# Minibinder design review: a death-on-curing family toxin

The target is a type II toxin-antitoxin system death-on-curing family toxin from an Acidobacteriota bacterium.

Target sequence: MAEFSYVTVAEAMEMHRLLIDEFGGMHGLRDRGLLEAAIYRPQNGYYDDLIHEAAALMESMAKNHAFLDGNKRISFAVTDTFLRLNGQYLEVEPLTAHQFITNAIGKREFRVRQIREWLSGIAQPVRE

Starting binder: MSEEEKEKEKEYKKLEKEFKKEAEEAEKEFKELIKKAEGGEKAALKRLMNLVLGLLYSMAVIAWYFQND

Co-folded model of the target and the binder:
Amino acid sequence: MAEFSYVTVAEAMEMHRLLIDEFGGMHGLRDRGLLEAAIYRPQNGYYDDLIHEAAALMESMAKNHAFLDGNKRISFAVTDTFLRLNGQYLEVEPLTAHQFITNAIGKREFRVRQIREWLSGIAQPVRE
Amino acid sequence: MSEEEKEKEKEYKKLEKEFKKEAEEAEKEFKELIKKAEGGEKAALKRLMNLVLGLLYSMAVIAWYFQND
């Protein structure tokens, strides 16, 4: 079992609520179990390192469709937060992040391997 | 309103209700983290800081562009 710090289900719920409140969309949760599955996926022991776990988290948060709206938004937010809890963060320009996520989903290439490669190129250590 | 639209509205209201229930429970847990940080617990303060930074950064980076998706 990895010794990383993980975002909890409650934290993801609160972050999603705030993102929808601030940027629009409809509040809706399809099933708590779908959210739990995404949140716990990085912890199942299958992944090699922090970035690999982050990619799994990002894929599942976006694709499990636990929420009615904002699944793409929360997938980025939870992934960046997970990295920050573990001494890293995603350094990326807004348009670049939007283009990657939108293009990868449209091409059916938003999968753990491709996300891992992308995250590897933009993850940076927190300076302090 | 068509039967299809009525079923969709009913489903939406169900999803919103479930969201509100889980969001209220999540808010209680988040407030407990805040209380620990106010009480001087260093681990709670560090965790809260990272949660806030991640949220604000994501608001600045991605939520703007996905508003109109």

All structures and binding effects described here are computed predictions, and only experiments could confirm them.

## Helix 2 and the C-terminal loop

The first variant, W64Y, ranks lower than the starting design, which remains the parent. W64 lies near the end of the binder's second helix and only grazes target F23, while the smaller tyrosine keeps no consistent contact with the target. Even that marginal touch from the larger ring may be worth something, although so small a difference in contacts is a thin explanation.

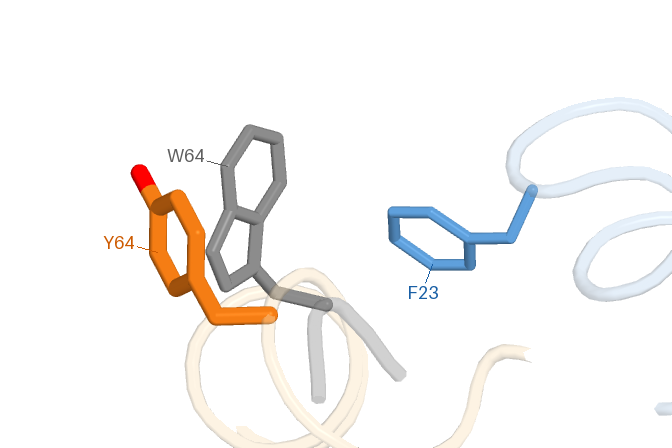
W64Y beside target F23, with the old side chain in gray, the new one in orange and the target's residues in blue. The close-ups each come from a single predicted structure, whose polar contacts are dashed; the discussion ignores those that don't recur across predictions.

With D69K, predicted binding is sharply reduced. The binder's terminal residue, D69, forms a salt bridge with target K72, and with lysine in its place the complex can no longer be modelled with confidence. The swap puts a positive side chain next to a positive partner, so repulsion is a plausible cause. The parent keeps its aspartate.

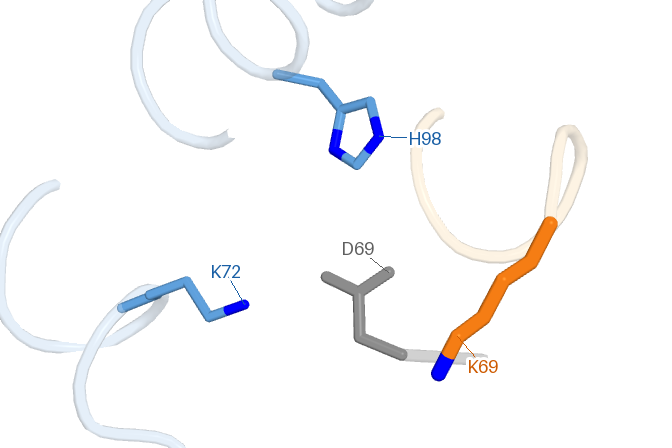
D69K near target K72 and H98, with the variant laid onto the parent's pose.

S58A+I62L is far inferior by the score. In the parent, these residues sit one turn apart on helix 2, with S58 against target F76 and A77, and I62 against target F76 and I101. The variant has no reliable docked position. Alanine removes a hydroxyl and leucine moves a branch point, which suggests that the surface around F76 is sensitive to shape, though either swap could be responsible.

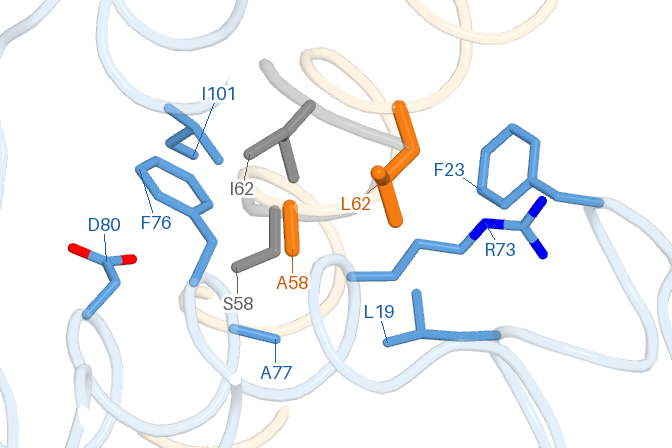
S58A+I62L among target L19, F23, R73, F76, A77, D80 and I101.

M59T also ranks far below the parent. Binder M59 lies across L18, L19, E22 and F23 on one target helix, and once it becomes threonine the binder's placement is uncertain. Methionine is long and flexible enough to follow a mostly hydrophobic surface. Threonine is short, partly polar and less comfortable in a helix, so it probably cannot cover the same patch.

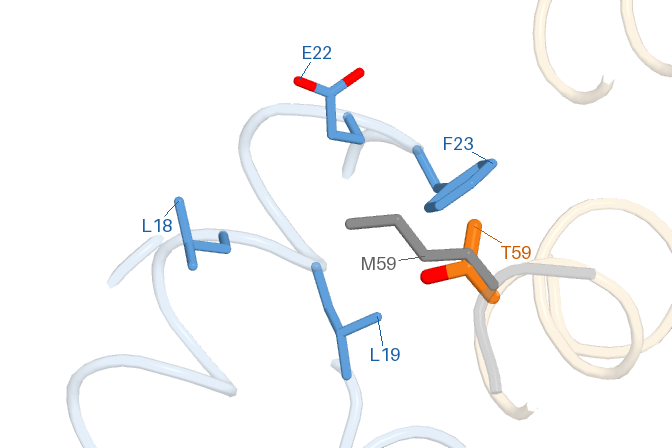
M59T facing target L18, L19, E22 and F23.

A63F+Q67L leaves predicted binding essentially unchanged, and the pair is not carried forward. Binder A63 rests against target F23 and R73, whereas the phenylalanine meets only F23. In the binder's terminal loop, Q67 also contacts F23, but leucine has no lasting partner. The added hydrophobic bulk reaches no new target residue, and a gain from one swap could be hiding a loss from the other.

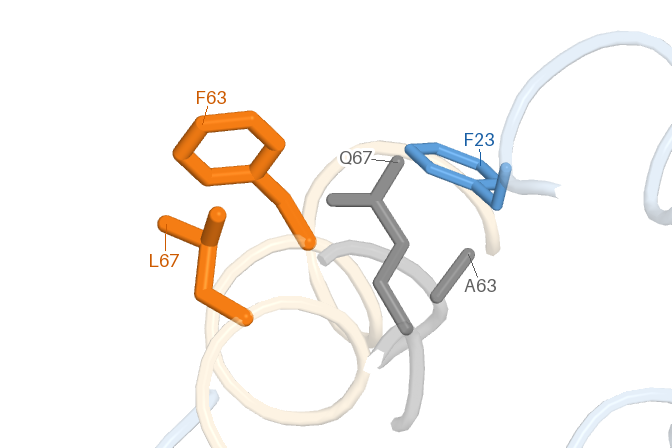
A63F+Q67L near target F23, with the old binder laid onto the new pose.

Y65F ranks higher and becomes the new parent. Binder Y65, near the end of helix 2, lies against target P94 and H98. Phenylalanine keeps both contacts and adds L95. The only chemical difference is the hydroxyl, which has no hydrogen bond to the target in the starting model. Removing it likely lets the ring settle more easily against the nonpolar proline and leucine.

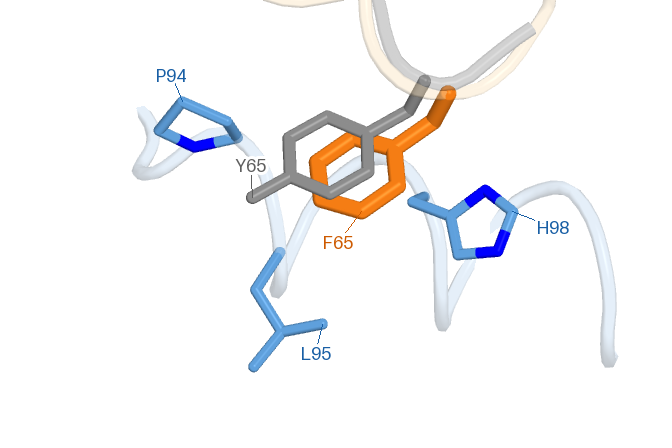
Y65F beside target P94, L95 and H98.

## Helix 1 and the binder's tail

Predicted binding drops steeply with F19M+D69I. In the parent, F19 on the binder's first helix is surrounded by target M13, H16, R17, H27, G28, L29 and F67, while binder D69 now only brushes target R73. The variant yields no trustworthy pose. Losing a rigid aromatic ring from such an enclosed site is an appealing explanation, but the terminal acid disappears at the same time, so the cause stays open.

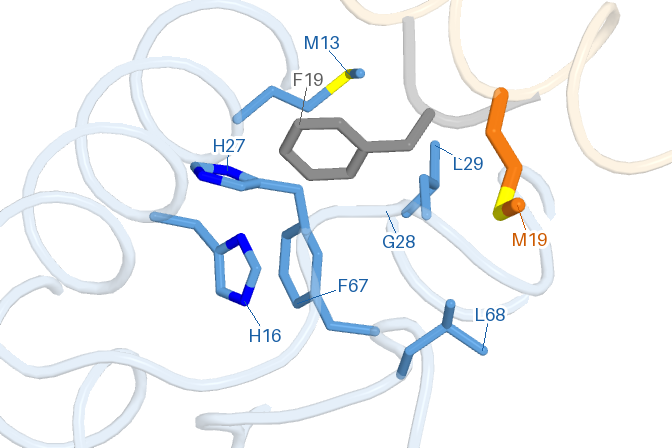
The F19M swap among target M13, H16, H27, G28, L29, F67 and L68.

Q67Y is inferior by the score. In this parent, the binder's glutamine sits at the edge of the interface, in faint contact with target F23 and R73. Tyrosine could in principle stack with either side chain, yet it holds on to neither. The contacts say little more about why it falls behind.

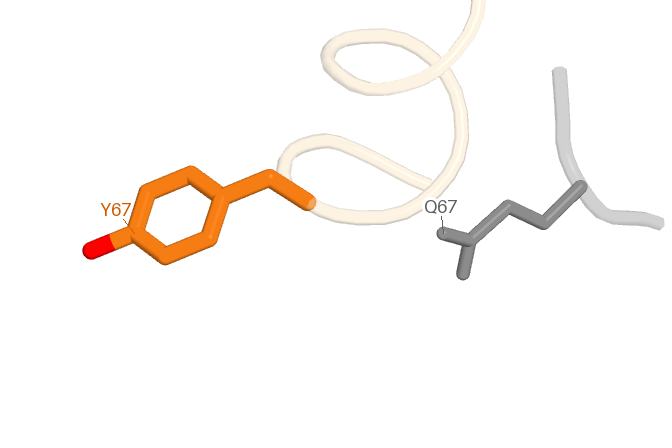
Q67Y with the old binder laid onto the new pose and no target residue close enough to draw.

The Y12I variant ranks much lower than the parent. Binder Y12 reaches from helix 1 to target M26 and L68, and isoleucine makes no stable contact in its place. Binder E18 also loses its contact with target L29. The shorter side chain probably cannot span the gap, and the second loss suggests that this stretch of helix 1 loosens with it.

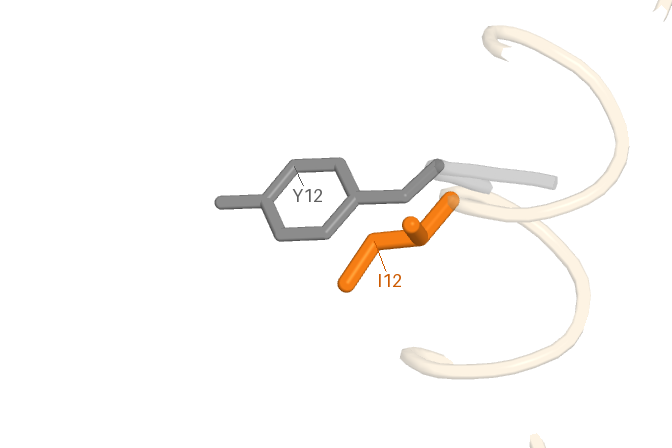
Y12I with the old binder laid onto the new pose and no target residue near enough to show.

Q67K reduces predicted binding, so the parent keeps its glutamine. Like tyrosine, lysine gives up the light contacts with target F23 and R73 and finds no replacement. A positive charge near R73 may be unwelcome, but charge cannot account for the similar result with tyrosine. What the two variants share is the loss of a weak peripheral contact.

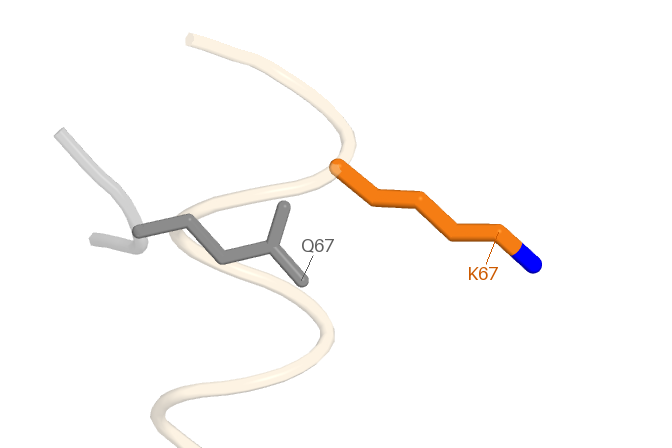
Q67K with the old binder laid onto the new pose and no target residue within drawing range.

## Around target R84, L29 and E11

L53E ranks about level with the parent and is not kept. Binder L53, on helix 2, leans on target R84. Glutamate might be expected to pair with that arginine, but it makes only a glancing contact and no salt bridge. Nearby, binder N50 trades its contact with target R84 for one with L85. Position 53 appears tolerant, and a complementary charge in the neighborhood is not enough to bring a gain.

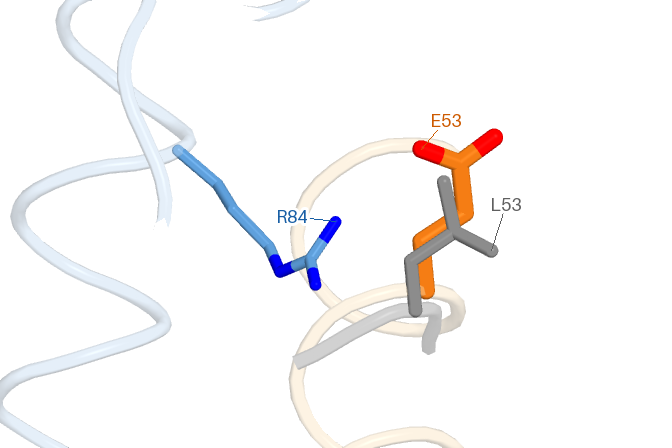
L53E next to target R84.

L15I is inferior by a wide margin in the score. Binder L15 lies against target G28 and R30, and its backbone forms a hydrogen bond with the backbone of target L29. Isoleucine keeps G28 and picks up target L68, but loses both R30 and the hydrogen bond. The contacts of binder E18 with target L29 and binder M59 with target E22 go too. Isoleucine branches closer to the main chain than leucine does, which may hinder the close approach this site needs.

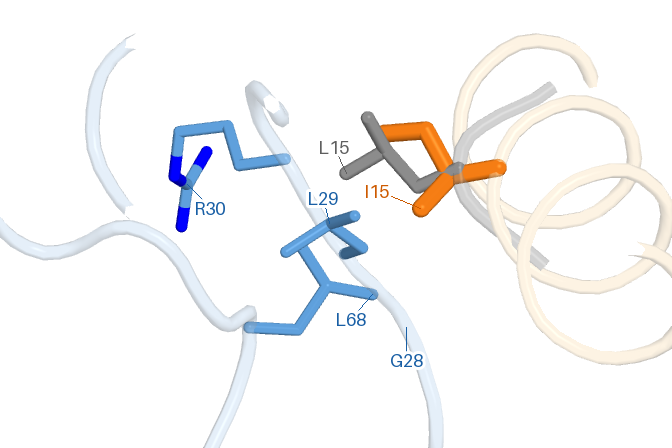
L15I among target G28, L29, R30 and L68.

With R47H, predicted binding is improved, and the variant takes over as parent. Binder R47, on helix 2, forms a salt bridge with target E11, donates a hydrogen bond to the backbone of target Y6 and rests on target L85. The more compact histidine stays on L85 and forms a hydrogen bond with E11, giving up the salt bridge and Y6.

The binder also shifts on the target. Its F19 leaves target M13 and meets target E22 and F23, its N50 gains target L85, and its L15 and E18 lose their links to target L29. The benefit may therefore come from the new seating as much as from the histidine's own contacts. From here on, earlier observations about individual positions may not apply.

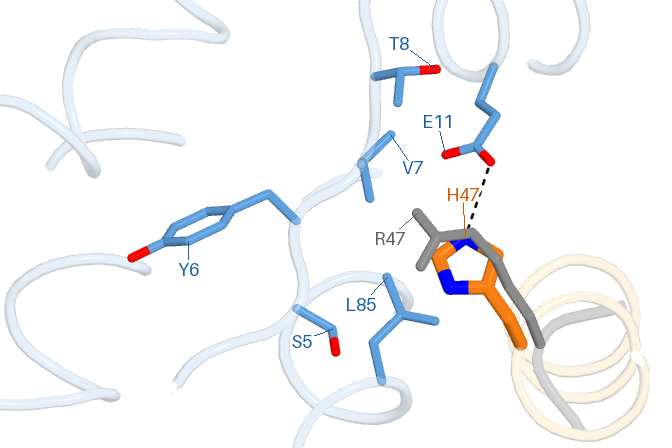
R47H among target S5, Y6, V7, T8, E11 and L85.

## Around target P94, H98 and F23

On the new parent, W64Y leaves predicted binding about the same, and tryptophan stays. Binder W64 now lies against target P94 and L95, and tyrosine again has no persistent contact. The same swap ranked lower when there seemed to be less to lose, so the contacts do not explain the tie. A visible contact is no guarantee that a side chain contributes much.

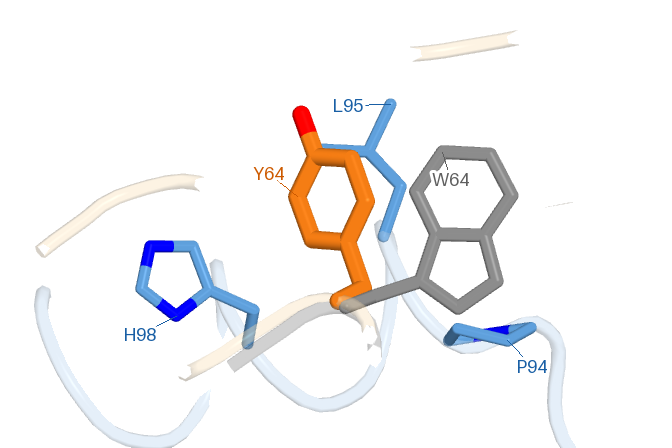
W64Y near target P94, L95 and H98.

A60L+F65A ranks far lower. Binder position 60 only skims target P94, whether it holds alanine or leucine. Binder F65, in the shifted pose, covers target A97, H98 and I101, while alanine retains just H98, adding a backbone hydrogen bond to it. Binder F66 gains contact with H98 as well, but these additions do not compensate. Loss of the ring's hydrophobic coverage is the likelier cause, although neither swap is tested alone.

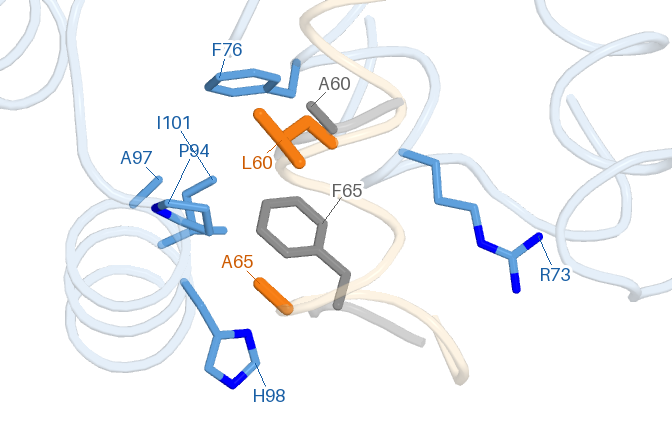
A60L+F65A among target R73, F76, P94, A97, H98 and I101.

A63V+Q67Y is superior by the score, and both swaps pass into the parent. Binder position 63 stays against target F23, now with a somewhat larger nonpolar side chain. Position 67 has no regular target contact before or after. The other changes lie elsewhere: binder K13 forms a salt bridge with target E93, V61 reaches target A97, and W64 makes a backbone hydrogen bond to target H98, while binder M59 loses target L18.

Valine may adjust how helix 2 rests on the target, but the credit cannot be divided. Q67Y alone ranked lower on an earlier parent in a different pose, which does not settle its role here.

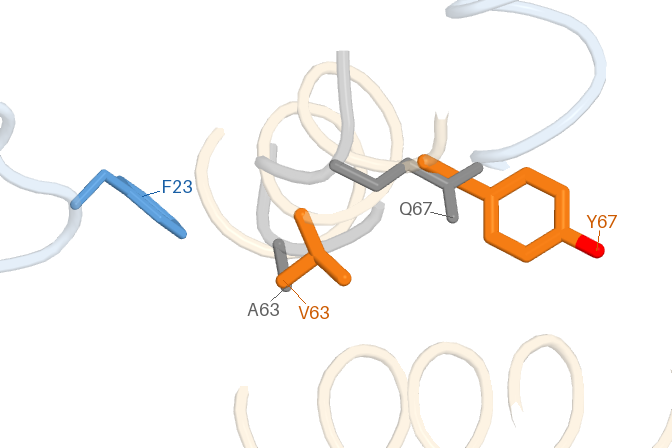
A63V+Q67Y beside target F23.

Predicted binding is greatly reduced by Y57Q+V63D. In the parent, binder Y57 lies along target R84 and binder V63 touches target F23, and the variant has no dependable docking arrangement. Glutamine removes a flat ring that can support an arginine side chain, while aspartate puts a charge at a nonpolar contact. Either could plausibly unsettle helix 2.

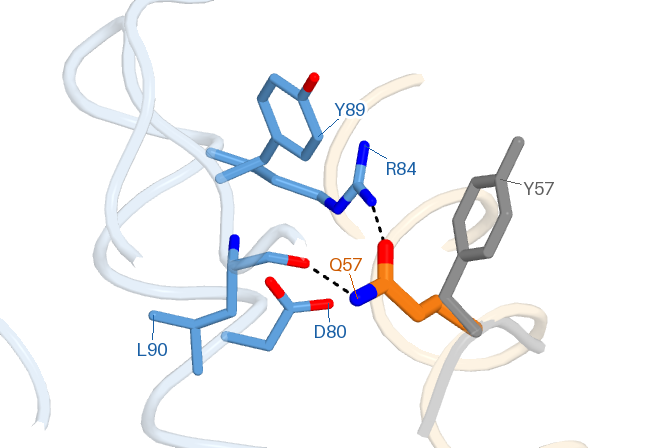
The Y57Q swap near target D80, R84, Y89 and L90.

F19V+L55F falls far below the parent in rank. Binder F19 contacts target E22 and F23, and the shorter valine keeps neither. At binder position 55, phenylalanine meets the same target residues as leucine, L18 and L19, but binder M59 loses L19. New contacts from binder A60 to target P94 and binder V61 to target H98 do not offset the change. The variant may suffer from too little reach at 19, crowding at 55, or both.

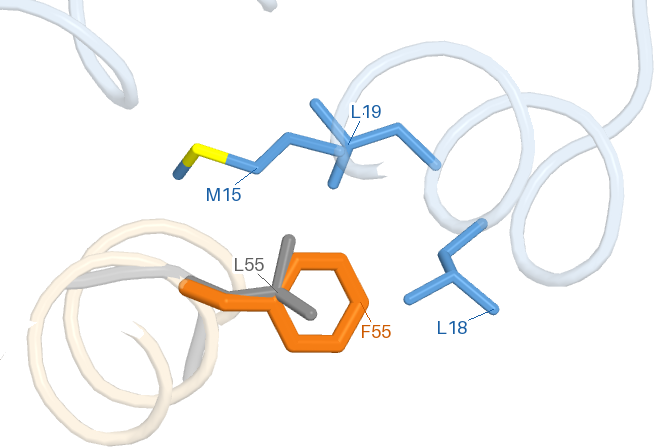
The L55F swap against target M15, L18 and L19.

K20E+V63F is also far inferior by the score, and the parent stands. Binder K20 reaches from helix 1 to target P94, binder V63 sits on target F23, and with both replaced the model finds no convincing pose. Glutamate could be repelled by target E93, next to P94, or phenylalanine could be too bulky in this seating. F63 was tolerated alongside Q67L on the starting design, so it cannot simply be assumed to be the cause.

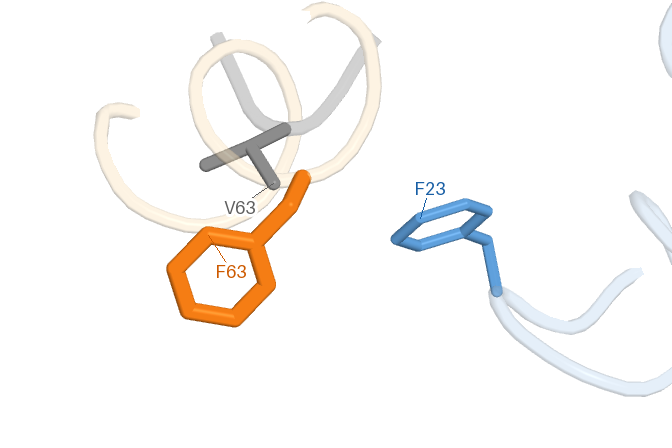
The V63F swap beside target F23.

## The complex as a whole

The best design carries R47H+A63V+Y65F+Q67Y. It ranks far higher than the starting design, and its interface is predicted with confidence.

Final binder: MSEEEKEKEKEYKKLEKEFKKEAEEAEKEFKELIKKAEGGEKAALKHLMNLVLGLLYSMAVIVWFFYND

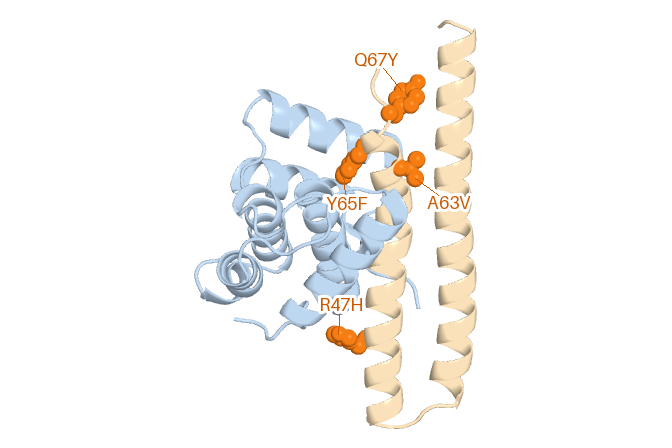
The whole final complex, with the target in pale blue, the binder in pale orange and the side chains that differ from the start as orange spheres.

## What this target wants

The predictions favor a long binder helix with a closely fitted, mostly nonpolar face. Binder L55, M59, I62, V63 and F66 together cover target L18, L19, F23 and R73, while S58 and V61 meet target F76. Position 59 appears to need a long hydrophobic side chain. The best design has a small residue at 58 and modest branched ones at 62 and 63, though these are only tested in pairs.

At the ends of this face, the predictions favor phenylalanine over tyrosine at 65, near target H98 and I101, and histidine over arginine at 47, where it bonds to target E11. Binder N50 and Y57 engage target R84. On helix 1, F19 supplies a ring against target F23, and K13 and K20 meet target E93 and P94. Both variants that replace F19 rank far lower, each with a second swap, so keeping the ring is the cautious choice.

The changes to avoid are threonine at 59 and, at least in the earlier pose, isoleucine at 12 or 15 and a positive terminal residue near target K72. Acids at 20 or 63 and extra bulk at 55 are suspect but unproven. Position 53 accepts an acid, while the effects at 64 and 67 vary with the rest of the design. Because one swap can move the whole binder, each of these preferences is most reliable in the pose where it was computed.